# Reading a Charged, Strand-Edged Surface: Designing a Minibinder Against Imm1

How does a small protein hold on to a surface that is greasy in one place, acidic in the next, and edged with exposed backbone? That is the problem posed by this site on the immunity protein Imm1 from Lentzea. L4, F8, Y11, W26 and Y28 offer hydrophobic and aromatic surface. E24, E54, E69, D71, E72 and E76 spread negative charge around it, with R30 as a positive exception. The strand from C25 to T29 has backbone groups that can pair with a partner.

The target sequence is: MSELAREFLMYVHTRANDRSAKRECWSYTRGEVTLTLGLGPGVGFALWTDGGSEWITSGGTNEDPVTYETDEETTEDFPAGCEHPIEVIIGVLERFVEHEDRSSDVRWASFRAASTRE

The binder is a 75-residue minibinder made of helices. The loop between its helices 2 and 3 lies along the target's strand, and helix 3 runs on from there.

The starting design is: MSEEELREEAAPYLKRARRSRKYREKLLYVARKIARGEPLASPGQKASRRMILLAQALKRNLPELLEEVIRILER

Predicted starting complex, target first:
Amino acid sequence: MSELAREFLMYVHTRANDRSAKRECWSYTRGEVTLTLGLGPGVGFALWTDGGSEWITSGGTNEDPVTYETDEETTEDFPAGCEHPIEVIIGVLERFVEHEDRSSDVRWASFRAASTRE
Amino acid sequence: MSEEELREEAAPYLKRARRSRKYREKLLYVARKIARGEPLASPGQKASRRMILLAQALKRNLPELLEEVIRILER
């Protein structure tokens, strides 16, 4: 495991234990793939972007869309069903950093980028 | 995505980078990593999904503009 991947994974574990965690996004890019993690209080999601195609975790626990901060002063909404227990999302990251694979231990749905004209 | 759309999307990032050294350094870090095809993570920093996606779109469609962005940010 590279030093960068180890540092990111340790950071994600730290966020997973933070009871006051706000819903925010963090990204790890390797090759042509970017894995974006939404991390919140005991929950999160993963978003896999590959050459313009996007896939988000699905079949999760939130009944309604959720809002995450994706950059300073910028928020985005993510679909109902995207959030899973944070431990599941850590597993997605571990699979990606070790094998460059999209985890088969969680469901994924196509994420259609909403128009950004608002 | 057209060249005009990519230039329009990049402009606000460059404008904000002129006003904030911290933002400029973050954007430059992202742009360099993407241009080089190197792994990128933002531990301890708020990930900017939109910065990353913009840089990837530039690399795929208009790599000379990505290089120009890097030169501007290095000033």
């Amino acid at each position: 495991m590279s030093e960068l991947a180890r540092e990111f994974l340790m950071y994600v574990h730290t966020r997973a234990n933070d009871r006051s965690a706000k819903r925010e996004c963090w990204s790890y890019t390797r090759g042509e793939v970017t894995l974006t993690l939404g991390l919140g209080p005991g929950v999160g999601f993963a978003l896999w972007t590959d050459g313009g195609s996007e896939w988000i975790t699905s079949g999760g626990t939130n009944e309604d869309p959720v809002t995450y901060e994706t950059d300073e002063e910028t928020t985005e909404d993510f679909p109902a069903g995207c959030e899973h227990p944070i431990e599941v999302i850590i597993g997605v990251l571990e699979r990606f950093v070790e094998h460059e694979d999209r985890s088969s231990d969680v469901r994924w749905a196509s994420f259609r980028a909403a128009s950004t004209r608002e | 995505m057209s060249e005009e759309e990519l230039r329009e999307e990049a402009a606000p990032y460059l404008k904000r980078a002129r006003r904030s050294r911290k933002y400029r350094e973050k954007l430059l870090y992202v742009a360099r990593k993407i241009a080089r095809g190197e792994p990128l993570a933002s531990p301890g920093q708020k990930a900017s999904r939109r910065m990353i996606l913009l840089a990837q779109a530039l690399k795929r469609n208009l790599p000379e503009l990505l290089e120009e962005v890097i030169r501007i940010l290095e000033r």

Every structure and verdict here is a model's computed opinion of the interface; none was measured in a laboratory. Each candidate below changes the running best, which moves only when a candidate is predicted to improve on it. All mutations are in the binder.

## The loop beside T29

Can the loop take more aromatic surface? The first candidate is E38Y/L40F. In the starting design, E38 only grazes the target's T29, while L40 pairs with T29 backbone to backbone and rests its side chain on it.

The pair is predicted to be deleterious, so the starting design remains the running best. The model does not place the new loop with confidence, so no new contacts can be read. One possible reason is size: two bulky rings may be hard to fit beside a small threonine. The two mutations cannot be judged separately.

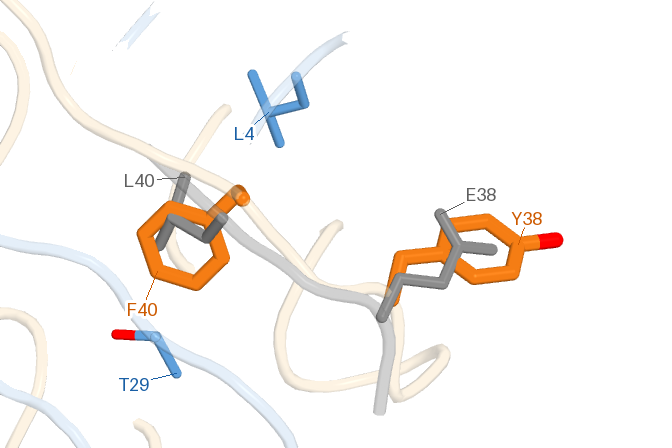
Close-up of L40F and E38Y near the target's L4 and T29, with the old side chains in gray, the new ones in orange and the target's residues in blue. Dashes in these pictures mark polar contacts in a single prediction; the text goes by what most predictions agree on, which may be fewer bonds.

If bulk is a concern, what about something smaller and more polar? The next candidate is L40T/R50L. L40 has the T29 contacts just described, and R50, on helix 3, forms a salt bridge with the target's E76.

This candidate, too, is predicted to be deleterious, and the running best stays put. Its interface is again too uncertain to read. Leucine has no charge to offer E76, which may be part of the problem, but the threonine changed at the same time.

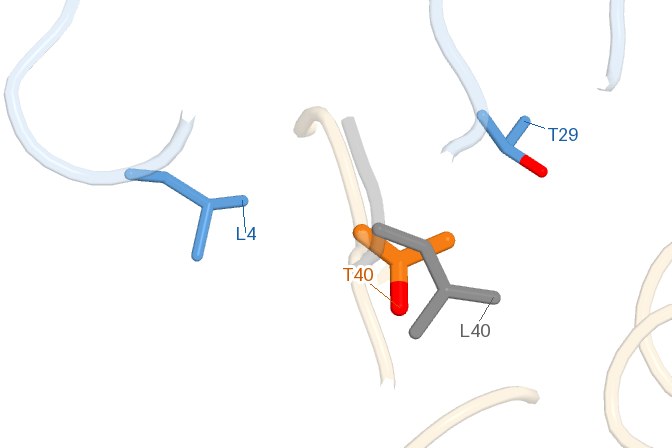
Close-up of L40T near the target's L4 and T29.

Now keep position 40 hydrophobic but trim it, and lengthen a neighbor: L40V/A47M. A47 starts with a backbone-to-backbone hydrogen bond to the target's C25 and a contact with W26. What should happen?

The combination is predicted to be beneficial and becomes the running best. V40 keeps the backbone pairing with T29, while M47 makes only light contact with C25, S27 and T70. P43 gains a contact with E7, but I52 and Q56 lose theirs with T34, and R60 loses G51. This list does not explain the gain, and the credit belongs to the pair.

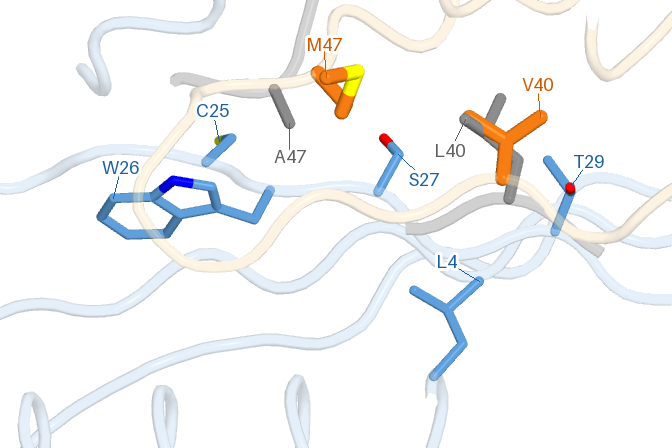
Close-up of L40V and A47M near the target's L4, C25, W26, S27 and T29.

## The turn near E7 and the helix facing E76

P43 now sits against the target's E7, F8 and Y11. Would a charged side chain do better than this compact, nonpolar one? The candidate is the single mutation P43K.

It is predicted to be beneficial, and K43 is carried forward. The lysine forms a salt bridge with E7 and rests on L4, giving up the contacts with F8 and Y11. S42 and K46 both gain contact with W26, although R16 loses its salt bridge with E72. The likely reason is charge: a positive side chain suits an acidic neighbor.

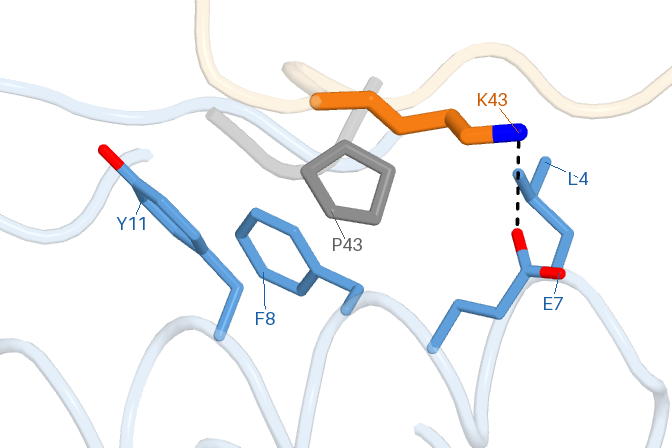
Close-up of P43K near the target's L4, E7, F8 and Y11.

How much depends on the arginine at position 50? R50A removes nearly all of its side chain, and with it the salt bridge to the target's E76.

The loss is predicted to be strongly deleterious, so R50 stays. The model no longer settles on a trustworthy interface. As this is a single mutation, the effect belongs to position 50, and the missing positive charge opposite E76 is the natural suspect.

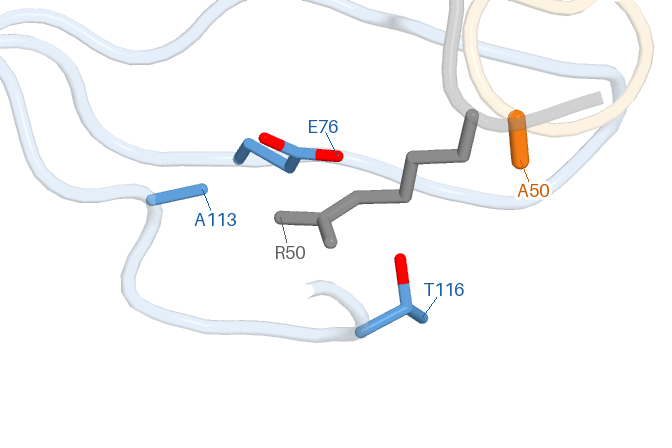
Close-up of R50A near the target's E76, A113 and T116.

Could changes elsewhere on the binder make up for that alanine? P12R/R21E/R50A combines it with mutations on helices 1 and 2. P12 and R21 have no lasting contact with the target; R50 still has its bridge to E76.

Again the prediction is strongly deleterious, and the running best is unchanged. None of the three new residues holds a steady contact. The binder shifts on the target, and K26 loses its salt bridge with D71, K43 its bridge with E7, and S42 its contact with W26. The alanine's missing charge fits this result as well, though the other two mutations may contribute.

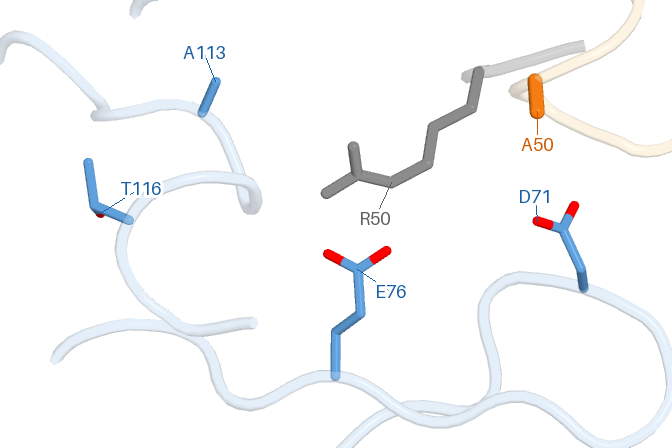
Close-up of R50A near the target's D71, E76, A113 and T116.

## From the turn into helix 3

G44 has no side chain and lightly touches the target's Y11 and W26. With so much acid nearby, would a lysine here help, as it did next door? The candidate is G44K.

It is predicted to be strongly deleterious, so the glycine is kept. K44 finds no steady partner. R49 gains a contact with T36 and Q56 a hydrogen bond to T34, while I52 loses T29. These exchanges do not account for so large a drop; a long side chain may simply be too big for this spot.

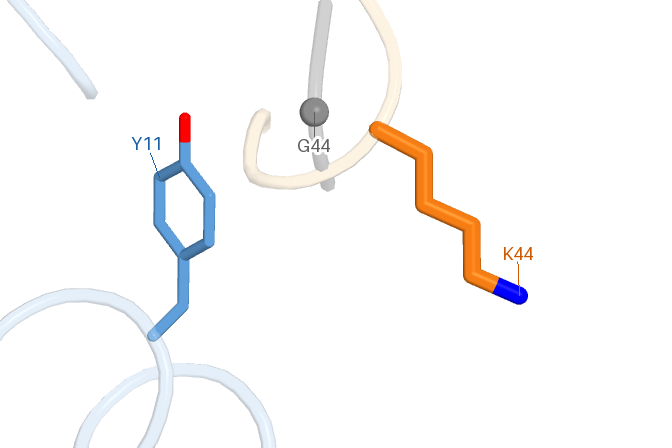
Close-up of G44K near the target's Y11.

Next come three mutations at once: P39S/K46Y/L53H. P39 grazes the target's L4, Y28 and T29. K46 is far busier, with salt bridges to E24 and E69 and contacts with W26, T70 and D71. L53 sits against T49. Can a tyrosine replace that lysine in such company?

The trio is predicted to be strongly deleterious, and nothing is carried forward. Its contacts cannot be read with confidence. Tyrosine is normally uncharged, so it cannot replace the lysine's salt bridges, but the other two changes may also matter.

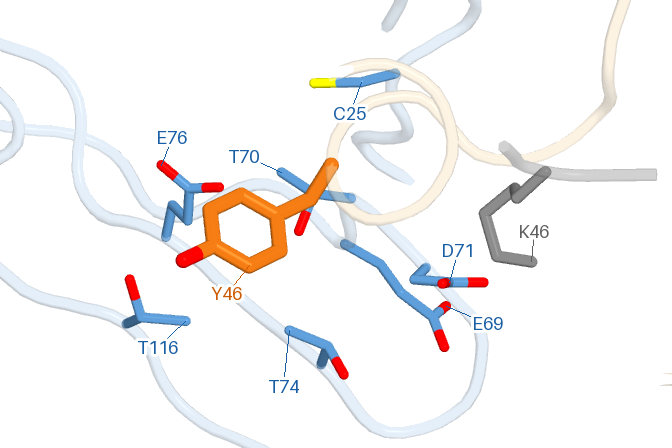
Close-up of K46Y, with the variant laid onto the earlier design's pose, near the target's C25, E69, T70, D71, T74, E76 and T116.

Positions 39 and 53 can be changed in another way, leaving K46 alone: P39D/S48P/L53Q. The old P39 and L53 contacts are as before, and S48 touches the target's D71. Is an acid welcome on a surface this acidic?

This time the prediction is strongly beneficial, and all three mutations enter the running best. D39 forms a salt bridge with R30, hydrogen-bonds to Y28 and rests on both. P48 keeps the contact with D71. Q53 keeps T49 and adds a hydrogen bond to the backbone of G51. An acid opposite the site's arginine is a plausible source of the gain, but the three are not tested apart.

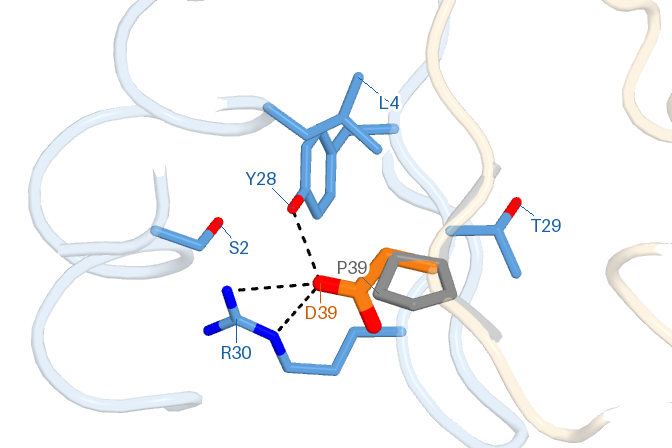
Close-up of P39D near the target's S2, L4, Y28, T29 and R30.

## The middle helices and the strand from S27 to R30

What if helix 2 becomes less charged while helix 3 becomes more polar? The candidate is Y23L/K26Y/I52T. Y23 lightly touches the target's D71, K26 forms a salt bridge with it, and I52 rests on T29.

The set is predicted to be strongly deleterious, leaving the running best as it was. T52 still reaches T29, but L23 and Y26 have no steady contact. The binder shifts: K43 now bridges to E24 and touches W26, and G44 pairs with the backbone of C25, while A41 loses F8 and S42 loses both W26 and its hydrogen bond to the backbone of S27. The lost positive charge opposite D71 is one likely factor among several.

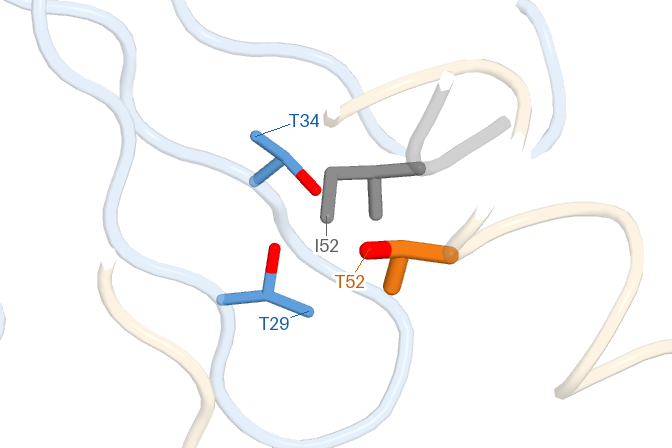
Close-up of I52T near the target's T29 and T34.

Could the loop do with more positive charge? D39H/S42R tests two positions. D39 has its contacts with the target's Y28 and R30. S42 sits against F8 and W26, pairs with S27 backbone to backbone, and also uses its side chain to hydrogen-bond to S27's backbone.

The answer is a strongly deleterious prediction, and both original residues stay. No dependable interface is modelled. Histidine lacks the aspartate's negative charge opposite R30, and that may hurt, but the much larger arginine at 42 changes at the same time.

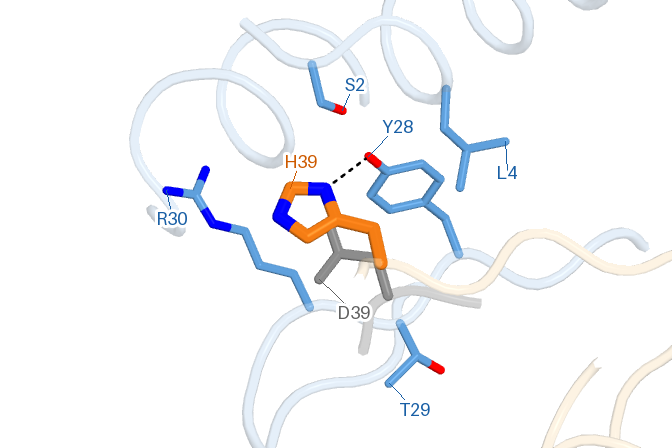
Close-up of D39H near the target's S2, L4, Y28, T29 and R30.

Suppose the loop is made plainer instead, with D39P/V40L/K43G. D39 holds Y28 and R30, V40 pairs with the backbone of T29, and K43 bridges to E7 and rests on L4. Does extra grease at 40 pay for two lost charges?

It does not: the trio is predicted to be strongly deleterious, and the running best holds. P39 touches only L4. L40 keeps its backbone pairing and gains side-chain contact with T29, while G43 offers a backbone hydrogen bond to Y11. Q53 and Q56 lose their hydrogen bonds to the backbones of G51 and G31. The two missing salt bridges are a reasonable explanation, though the share of each mutation is unknown.

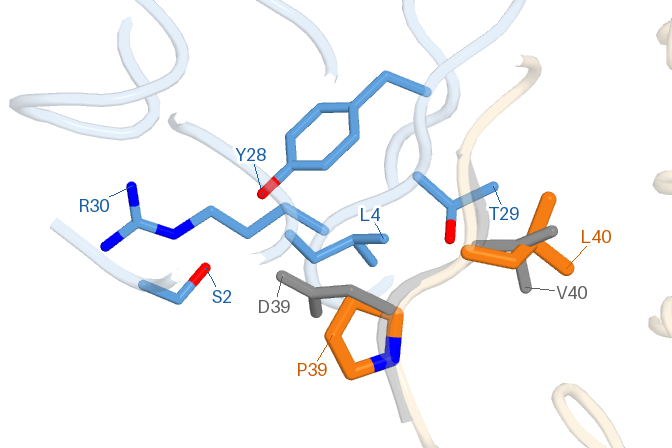
Close-up of D39P and V40L near the target's S2, L4, Y28, T29 and R30.

## The acidic patch, T29 and the end of helix 3

W26 might seem to invite hydrophobic company. G44L/Q45Y/K46Y supplies it. G44 and Q45 make only slight contact with the target, G44 with Y11 and W26, Q45 with W26. K46 has its salt bridges to E24 and E69 and its contacts with W26 and D71.

The result is predicted to be strongly deleterious, with no change to the running best. L44 only brushes W26, Y45 only brushes E72, and Y46 has no steady contact. The simplest inference is that tyrosine cannot replace the lysine's charge among these acids, although all three mutations arrive together.

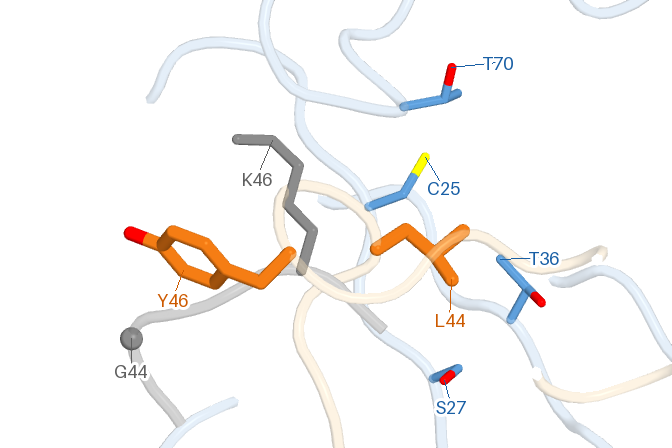
Close-up of K46Y and G44L, with the old binder laid onto the new pose, near the target's C25, S27, T36 and T70.

Does more contact mean a better interface? I52 touches only T29, and the single mutation I52F offers a larger, aromatic side chain.

The phenylalanine does reach further, to S27, T29 and T34, yet the change is predicted to be strongly deleterious, so I52 is kept. R16 gains a salt bridge with D71, and V40 and Q56 gain contact with T29. Against that, M47 loses its backbone hydrogen bond to S27, R49 its contact with E54, and Q53 its hydrogen bond to G51's backbone. The larger ring may disturb its neighbors.

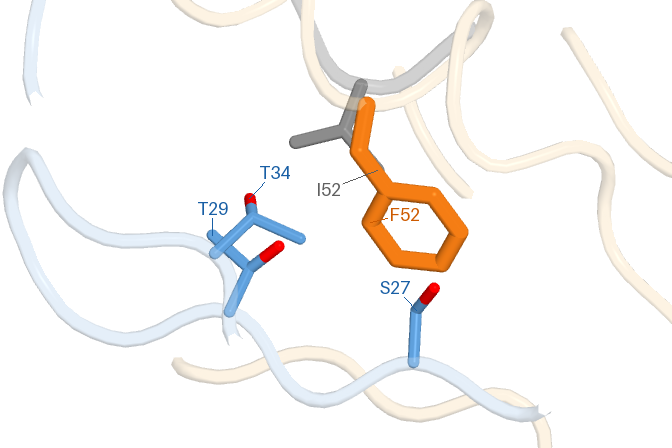
Close-up of I52F near the target's S27, T29 and T34.

Can aromatic residues stand in for charged ones at two places at once? In D39H/R50Y, D39 gives up its place beside Y28 and R30, and R50 its salt bridge with E76.

This is predicted to be strongly deleterious as well, and both charged residues remain. H39 keeps the hydrogen bond to Y28 and the contacts with Y28 and R30, but not the salt bridge. Y50 has no steady contact. M47, R49 and Q53 lose the same contacts as they do with I52F. Losing two charge pairs fits the result; how much each matters is unresolved.

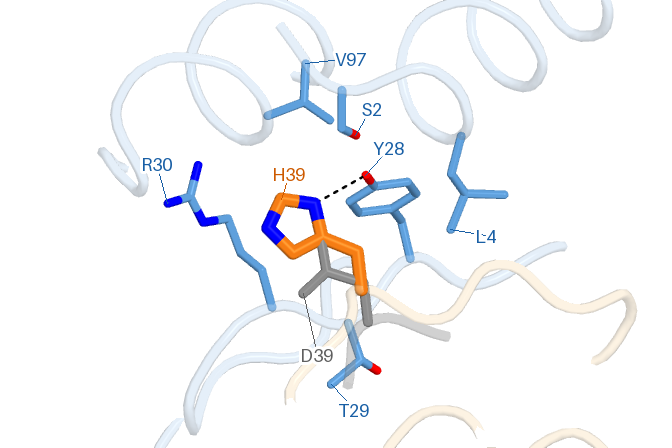
Close-up of D39H near the target's S2, L4, Y28, T29, R30 and V97.

Is one positive side chain as good as another? Q45K/R60K asks this at the end of helix 3, where R60 forms a salt bridge with the target's E32. Q45 only skims W26.

The prediction is strongly deleterious, and the running best is untouched. K45 skims W26 just as the glutamine did, while K60 keeps its charge but only grazes E32. Lysine's different size and shape may leave it less well suited here, but so small a change in contacts hardly explains so large an effect, and K45 may share the blame.

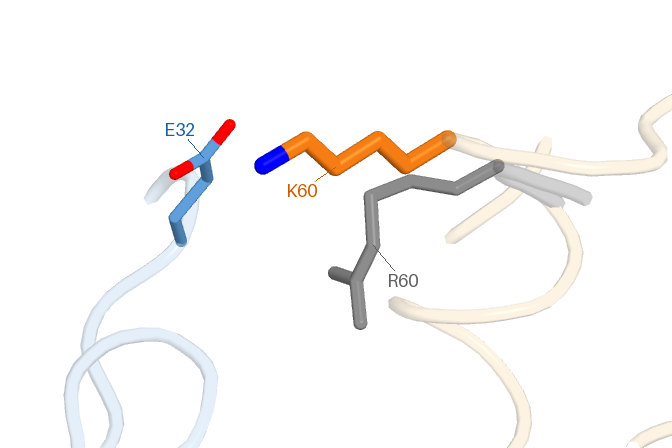
Close-up of R60K near the target's E32.

What if both ends of the loop lose their charge but stay polar? In D39Q/K46Y, D39 gives up its salt bridge with R30, and K46 gives up those with E24 and E69.

The pair is predicted to be strongly deleterious, and neither mutation is kept. The model offers no interface firm enough to interpret. Glutamine and tyrosine can still hydrogen-bond, but neither normally carries the charge needed to replace these bridges, which is the likeliest common thread.

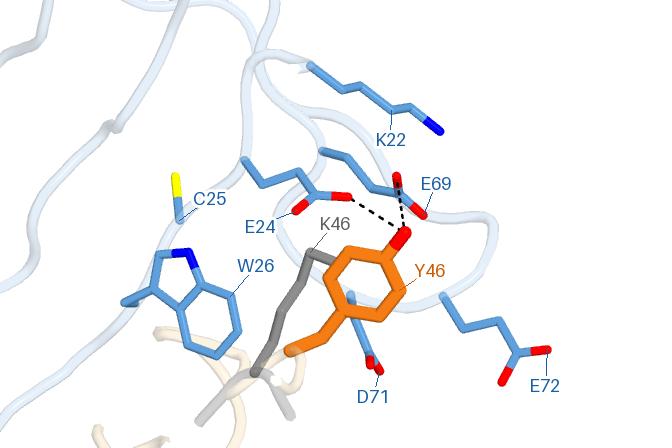
Close-up of K46Y near the target's K22, E24, C25, W26, E69, D71 and E72.

## The whole interface

The overall best is therefore the candidate that brought in D39, P48 and Q53, built on V40, M47 and K43. Compared with the starting design, it is predicted to be strongly beneficial, and its interface is modelled with confidence.

The final design is: MSEEELREEAAPYLKRARRSRKYREKLLYVARKIARGEDVASKGQKMPRRMIQLAQALKRNLPELLEEVIRILER

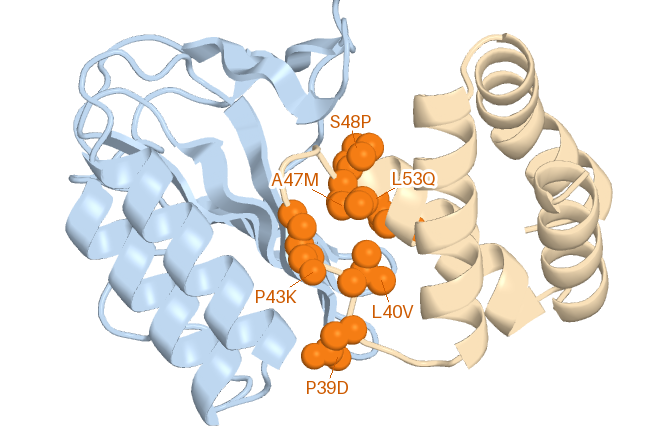
The whole final complex, with the target in pale blue, the binder in pale orange and the side chains that differ from the start as orange spheres.

## What this target wants from a binder

The predictions favor charge matched to charge. R50 opposite E76 has the clearest support: alanine alone is strongly deleterious there, and candidates with leucine or tyrosine also fare worse. K43 opposite E7 is beneficial on its own. K46, among E24 and E69, should probably stay a lysine, since every candidate with tyrosine there fails, though always alongside other changes. K26 near D71 and R60 near E32 look useful on thinner evidence. At 39 the preference reverses: an aspartate suits R30, while serine, histidine, proline and glutamine appear only in candidates that do worse, each with other mutations.

Along the strand, the predictions favor modest side chains that leave the backbone pairing intact: valine at 40 and serine at 42, both judged only in combinations. Position 44 favors glycine, since lysine alone is strongly deleterious. At 52, isoleucine is preferred to the larger phenylalanine, even though phenylalanine touches more. Glutamine at 53, which reaches G51's backbone, arrives in a beneficial group, as do M47 and P48, so their separate worth is open.

What to avoid, then, is removing a charge that has an opposite partner, putting bulk into the tight turn, and treating a longer list of contacts as proof of a better design.